# Side-chain replacements in a minibinder against a bacterial fasciclin domain

The target was a bacterial fasciclin domain-containing protein. Its binding site combined short helices, a proline- and glycine-rich loop, and strands bearing exposed hydrophobic side chains.

Target sequence: MALLRKELWMRRALQLTITFVLLCTTTQLLADQSTIVGDVAKKNVVQVAVGSKDHSTLVTAVKAASLVDSLSNPGPFTVFAPTNAAFDKLPKGTVENLLKPENLAALQDILEYHVFVGVLRPNMLVDGADLGEANGDHVKVSVKNGKVFINDAAVLASVPAANGIVHVIDTVLLPPKKTS

Starting binder, a helical protein of 67 residues: DDYEERKRMVKWFKIFLENAGEQDRENYEFNEETMLRTIEELKEKGDKELYEEAKRLYKELLELRRR

Predicted complex (target, then binder):
């Protein structure tokens, strides 16, 4: 919206001058804050995961699934990022088996179940929400005693990124069984 | 290889549009540049069916944003 400075040039009154100055000052401050905030989130969602010691298994899986370029696009994307400890809860050998070349489609399906195409900030993760993931399957959000769960996975932290947001989770999300 | 990436981007854009029907207006800010680049690359590769689908989805995004 254009500033009203031109309209105020023609008339001076103490009340109008004070109001206009306060309005212009507020507008300039908000614009400056937007610019500063944009500079803070310089890493995309993949780079955020690569920089985390707790996500080395996820990064290996994303690379093996050929999803680095897809998740490096401007998006925006929301990534539910299981920790290494979350992967350790899977039956022994599960990750190694998924990394086999013949299981690429299954690996991609599982990883895309962790991707929401859009931005879900923490305040949008409301109890009862039904989220359609990039693989086409759905997850359910629940809030219990102030803790947010995606299906059975607890959200541990949220990290803004240049092309979206990462929600760190304590459990790997597994798509429901497919009939076809 | 680049074809598989473009197919994935069309699939993800379709999912975005399905999600956008249930989101606040600020969540409609899918970056159009990614989709427009994908459309142009599909045109150059000659996959007419996927190219037409991508264009249809882009038009649907524009309609959703205007409402």

All structures and binding outcomes were computational predictions, and none was measured. Each design was made from, and compared with, the best one so far, termed the baseline.

## Helix 1 and the surface around target Ser70

Design 1, W12A, was far inferior by the score. Binder Trp12, in helix 1, had nestled among target Leu67, Ser70, Leu71, Phe77, Val117 and Ala134 and hydrogen-bonded to Glu112. No reliable binding arrangement emerged with alanine, which presumably could neither fill this largely hydrophobic pocket nor supply the bond.

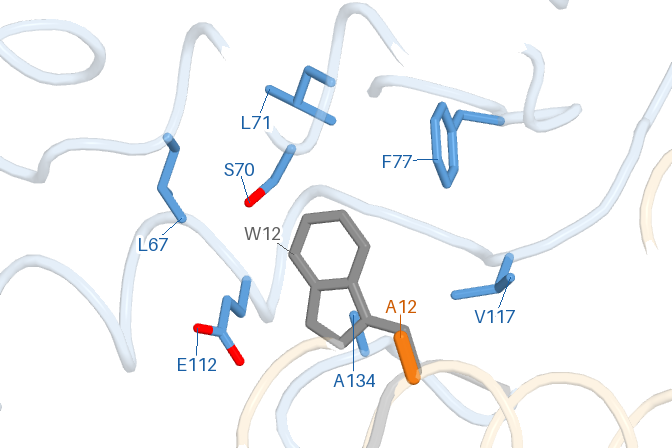
W12A overlaid on the baseline pose, with the old side chain gray, the new one orange and target residues, including Leu71, Phe77 and Glu112, blue. In every panel, a dashed line is a polar contact in that particular model; the text counts only contacts that most of the models share.

Design 2, E5R, scored level with the baseline. Binder Glu5 had hydrogen-bonded to target Ser70 and Asn73, whereas arginine lay against Asp69. Those bonds therefore appeared dispensable or readily compensated.

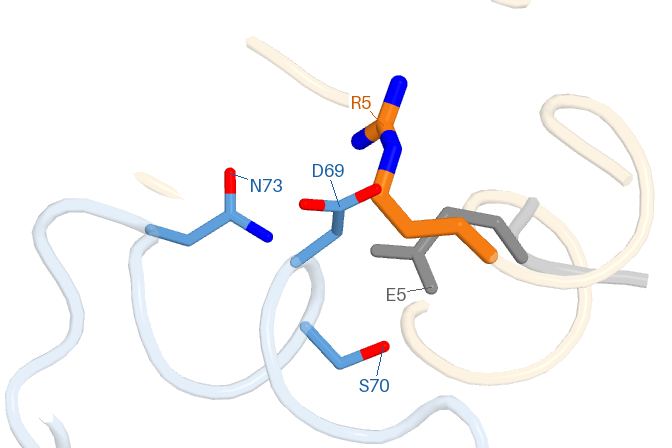
E5R with target Asp69, Ser70 and Asn73.

R8Y/Q23I made design 3 markedly inferior. Binder Arg8 had touched target Leu67, hydrogen-bonded to Ser70 and formed a salt bridge with Glu112, while Gln23, in the binder loop after helix 1, had rested on target Phe116. The new complex could not be modelled with confidence, and neither replacement could be singled out.

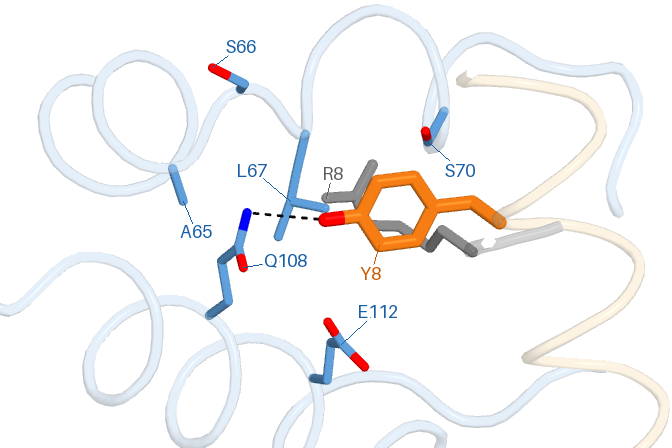
R8Y with target Leu67, Ser70 and Glu112.

Design 4, R8K/N19H/R37M, was inferior by the score. Binder Lys8 still touched target Leu67 but, despite its positive charge, lost the links to Ser70 and Glu112. Binder His19 lacked asparagine's packing on target Phe116 and its bond to the Gly132 backbone. In helix 2, binder Met37 exchanged a bond to target Asn73 for contact with Pro74. The combined loss of polar interactions was a plausible cause.

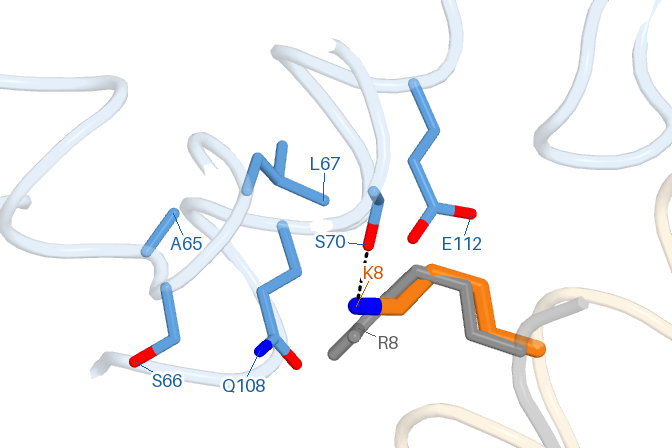
R8K beside target Leu67, Ser70 and Glu112.

Design 5, W12V/F16M/N31D, proved far inferior and yielded no dependable pose. It removed binder Trp12 along with Phe16, which had covered target Val117 and Gly118, and Asn31, which had met target Pro74 and Gly75. Given design 1, shrinking the tryptophan may have been enough.

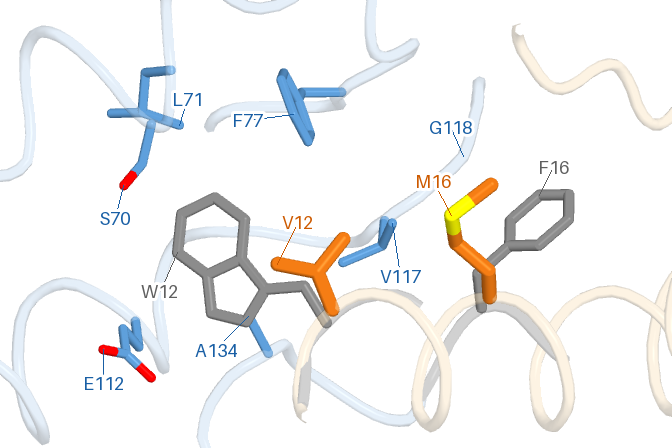
W12V and F16M overlaid on the baseline pose, with target Phe77, Glu112, Val117 and Gly118.

## The proline-rich loop and the Phe116 strand

Design 6, F30M/E40K/D47L, was far superior by the score and became the baseline. In helix 2, binder Phe30 had lain on target Gly75 and Pro76; the flexible methionine kept Pro76 and reached Asn163. Binder Glu22 also gained contact with target Phe116, and binder Asn31 a further bond to the target Gly75 backbone. Binder positions 40 and 47 made no persistent target contact, so Met30 was the likeliest contributor, although it was not tested alone.

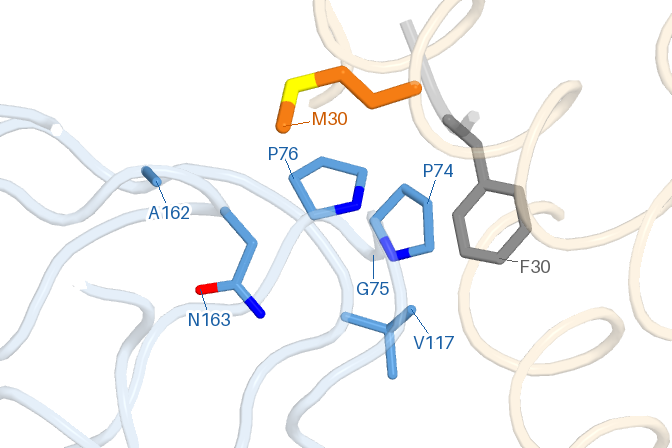
F30M with target Gly75, Pro76 and Asn163.

With N19Y/E33Q, design 7 was greatly inferior. Binder Tyr19 retained the interactions with target Phe116 and Gly132 and added a bond to His138, while binder Gln33 drew back from target Pro74. Binder Ile15, Glu22 and Asn31 also lost interactions, suggesting that the larger ring may have been accommodated at the expense of the wider fit.

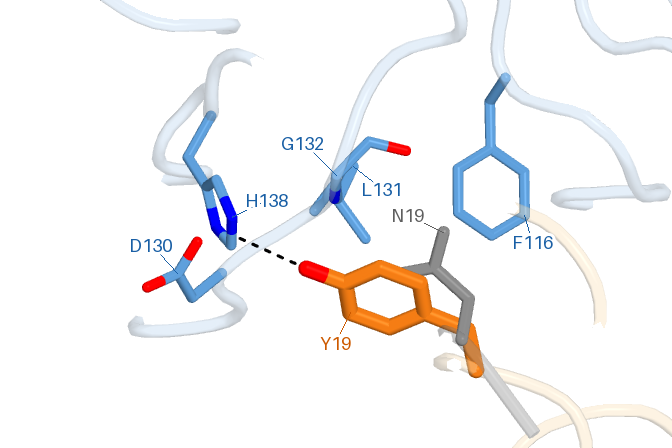
N19Y with target Phe116, Gly132 and His138.

The single replacement F16Y left design 8 far inferior. Either ring contacted target Val117, but binder Lys11, Ile15 and Asn19 lost their packing against target Asn135, Val117 and Phe116, respectively, while other contacts formed. The added hydroxyl may have suited this nonpolar surface poorly and nudged helix 1.

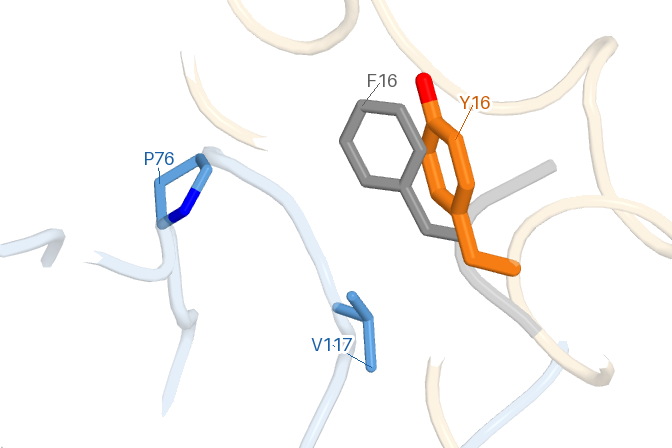
F16Y with target Pro76 and Val117.

Design 9, L36I, was comparable to the baseline and was not retained. Neither side chain at this helix 2 position engaged the target consistently, which probably explained the tolerance.

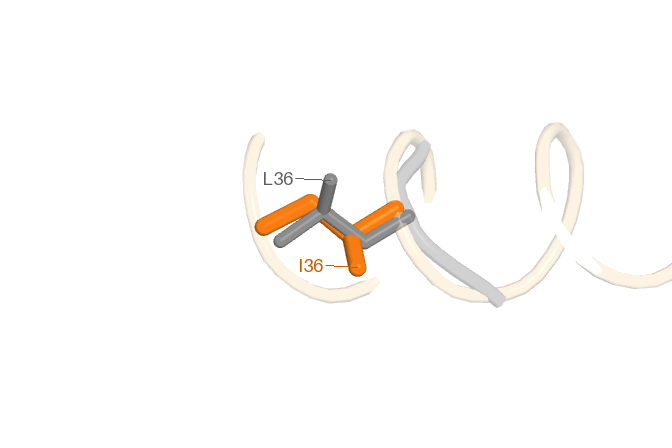
L36I, with no target residue near enough to be drawn.

By the score, design 10, M30I/R37V, was far inferior. Binder Ile30 touched target Pro74 and Pro76 but missed Asn163, and binder Val37 gave up arginine's contact with target Pro74. Both replacements introduced shorter, β-branched side chains, so reduced reach or a less stable helix could have contributed.

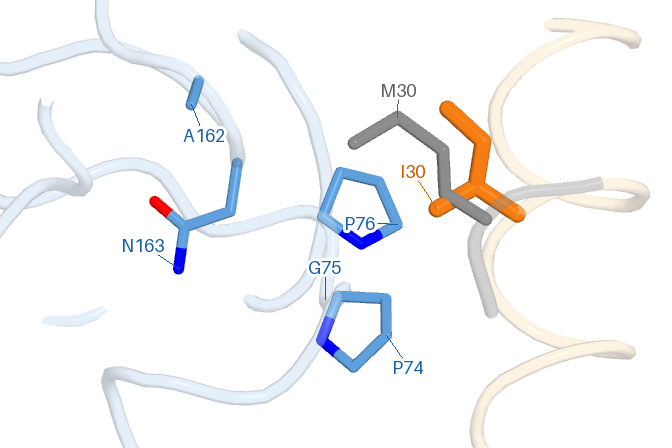
M30I with target Pro74, Pro76 and Asn163.

## Target Arg121 and the middle of the interface

Design 11, E26Q, was superior and was carried forward. Binder Glu26, in helix 2, had formed a salt bridge with target Arg121, which glutamine only grazed. Elsewhere, binder Asn27 gained a bond to the target Val119 backbone, and binder Phe16 and Met30 settled onto target Pro76 and Gly75, respectively, although binder Asn31 lost its bonds to that glycine. Releasing the ion pair may have allowed a better overall fit.

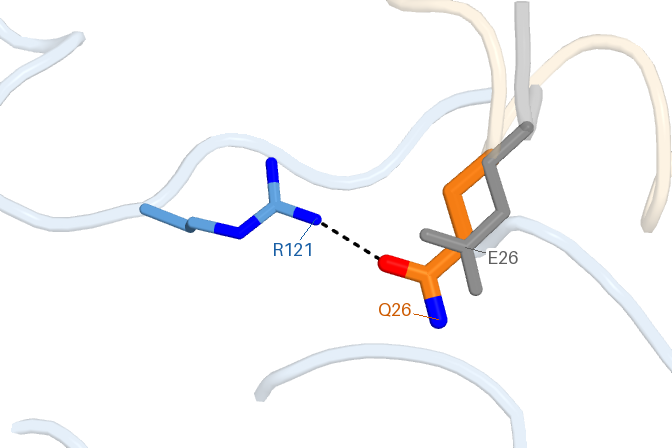
E26Q with target Arg121.

Design 12, R8T/W12Y/M30L, was substantially inferior. Binder Tyr12 preserved the bond to target Glu112 but no longer reached Leu67, Ser70 or Leu71. Binder Thr8 scarcely met the target, and Leu30 kept only target Pro76, losing Gly75, Val119 and Asn163. Any of these losses could have mattered.

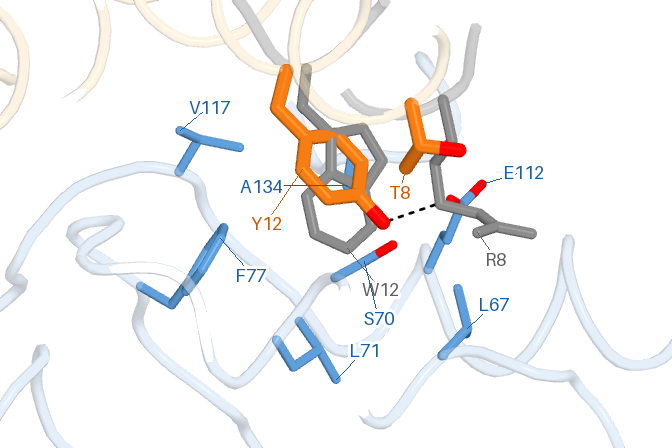
W12Y and R8T with target Leu67, Ser70, Phe77 and Glu112.

E5Q/I15N/N31D rendered design 13 far inferior, and the binder shifted on the target. Binder Ile15 had packed against target Val117 and Ala134; asparagine instead bonded to the Ala134 backbone and touched Gly136. Binder Gln5 lost a bond to target Ser70, and binder Asp31 placed a charge against target Gly75 and Pro76. With binder Trp12 also parting from target Val117, poorer hydrophobic coverage was a possible explanation.

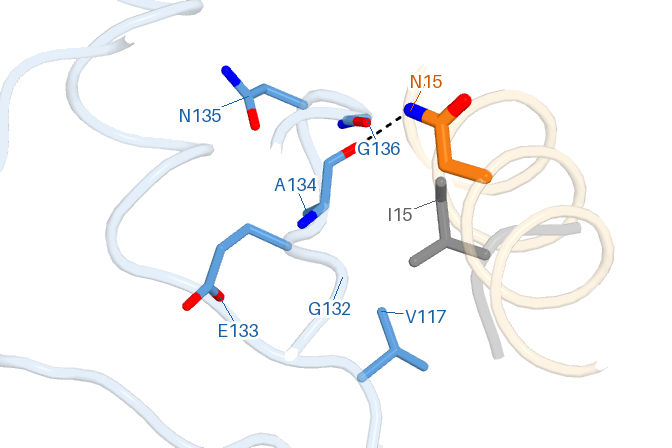
I15N with target Val117, Ala134 and Gly136.

Design 14, W12F/M30N/T34S, was inferior by a wide margin. Binder Phe12 could not hydrogen-bond to target Glu112 and fell short of Leu67, Ser70 and Leu71. Binder Asn30 retained only target Pro76, while binder Ser34 lost threonine's contact with target Asn73 and its bond to the Gly75 backbone. Both helices lost interactions, and their contributions could not be separated.

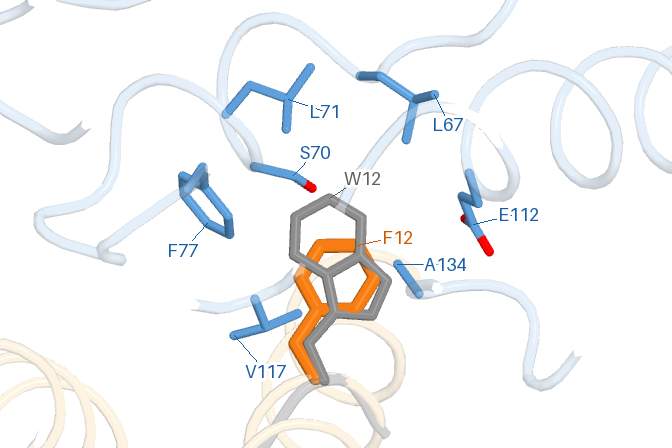
W12F with target Leu71, Phe77, Glu112 and Val117.

## The ends of helix 1 and the adjoining loop

Design 15, E22R/K55M, was superior by the score and replaced the baseline. At the end of helix 1, binder Glu22 had by then only brushed the target. Arginine lay along target Ala129 and Leu131 and donated a hydrogen bond to the Asp130 backbone. Its length and donor groups probably helped, although an effect of binder Met55, in helix 3 and without lasting target contact, was not excluded.

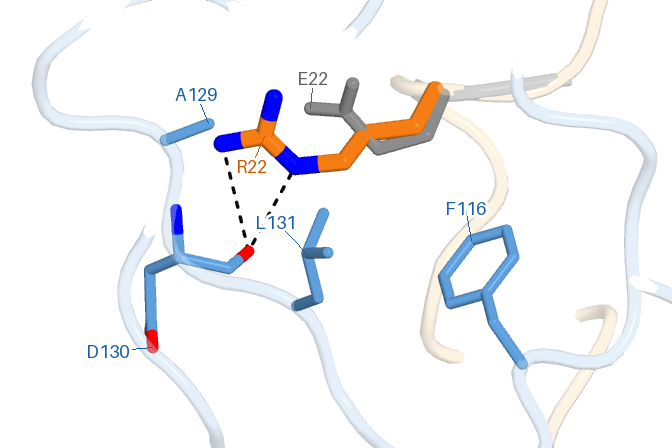
E22R with target Ala129, Asp130 and Leu131.

Design 16, R22E/Q23L/D24N, was far inferior. Restoring binder Glu22 removed arginine's new contacts. In the binder loop, Leu23 touched target Phe116 but lacked glutamine's bond to the Val117 backbone, and binder Asn24 lost aspartate's salt bridge with target Arg121. These polar interactions seemed to matter as a group.

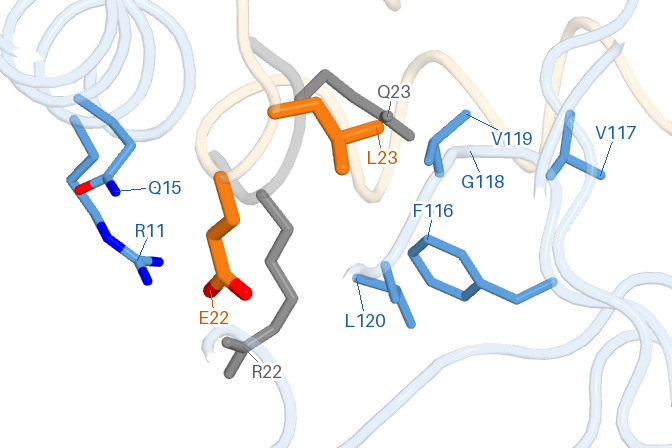
R22E and Q23L, with the earlier binder overlaid on the new pose, and target Phe116, Val117, Gly118 and Val119.

For design 17, E5T/E33V/K59E, the score was essentially unchanged, and the baseline stood. Binder Thr5 lost glutamate's bonds to target Ser70, again suggesting that they contributed little. Binder Val33 maintained contact with target Pro74, and binder position 59, in helix 3, remained off the interface.

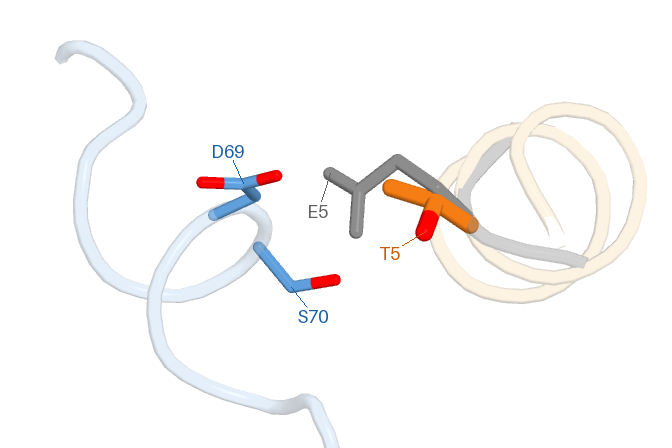
E5T, with the earlier binder overlaid on the new pose, and target Asp69 and Ser70.

## The whole interface

The best binder was design 15, which carried E22R/E26Q/F30M/E40K/D47L/K55M. It was far superior to the start by the score, and its interface was predicted with confidence.

Final sequence: DDYEERKRMVKWFKIFLENAGRQDRQNYEMNEETMLRTIKELKEKGLKELYEEAMRLYKELLELRRR

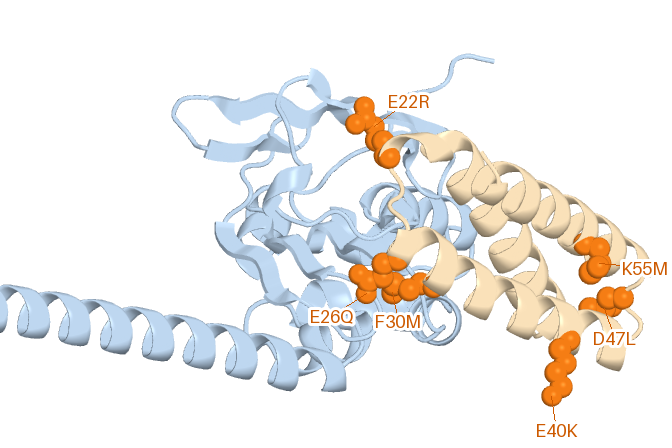
The final complex, with the target pale blue, the binder pale orange and side chains differing from the start as orange spheres.

The predictions favored a binder anchored by Trp12, which both filled the pocket around target Phe77 and hydrogen-bonded to Glu112. Beside it they favored nonpolar Phe16 and, on evidence from combined replacements, Arg8, Ile15 and Asn19. Along helix 2, binder Met30 reached target Asn163 where phenylalanine, isoleucine, leucine and asparagine did not, and neutral Gln26 was preferred to glutamate. The favored interface also had binder Asn19, Arg22, Gln23, Asn27 and Thr34 hydrogen-bonding to the target backbone, and binder Asp24 paired with target Arg121.

Binder positions 5, 33, 36 and 59 tolerated the replacements tried. The predictions disfavored designs with a smaller residue at position 12, added polarity at 15 or 16, an aromatic ring at 19, or the loss of Arg8 or Met30, although among these only W12A and F16Y were examined in isolation.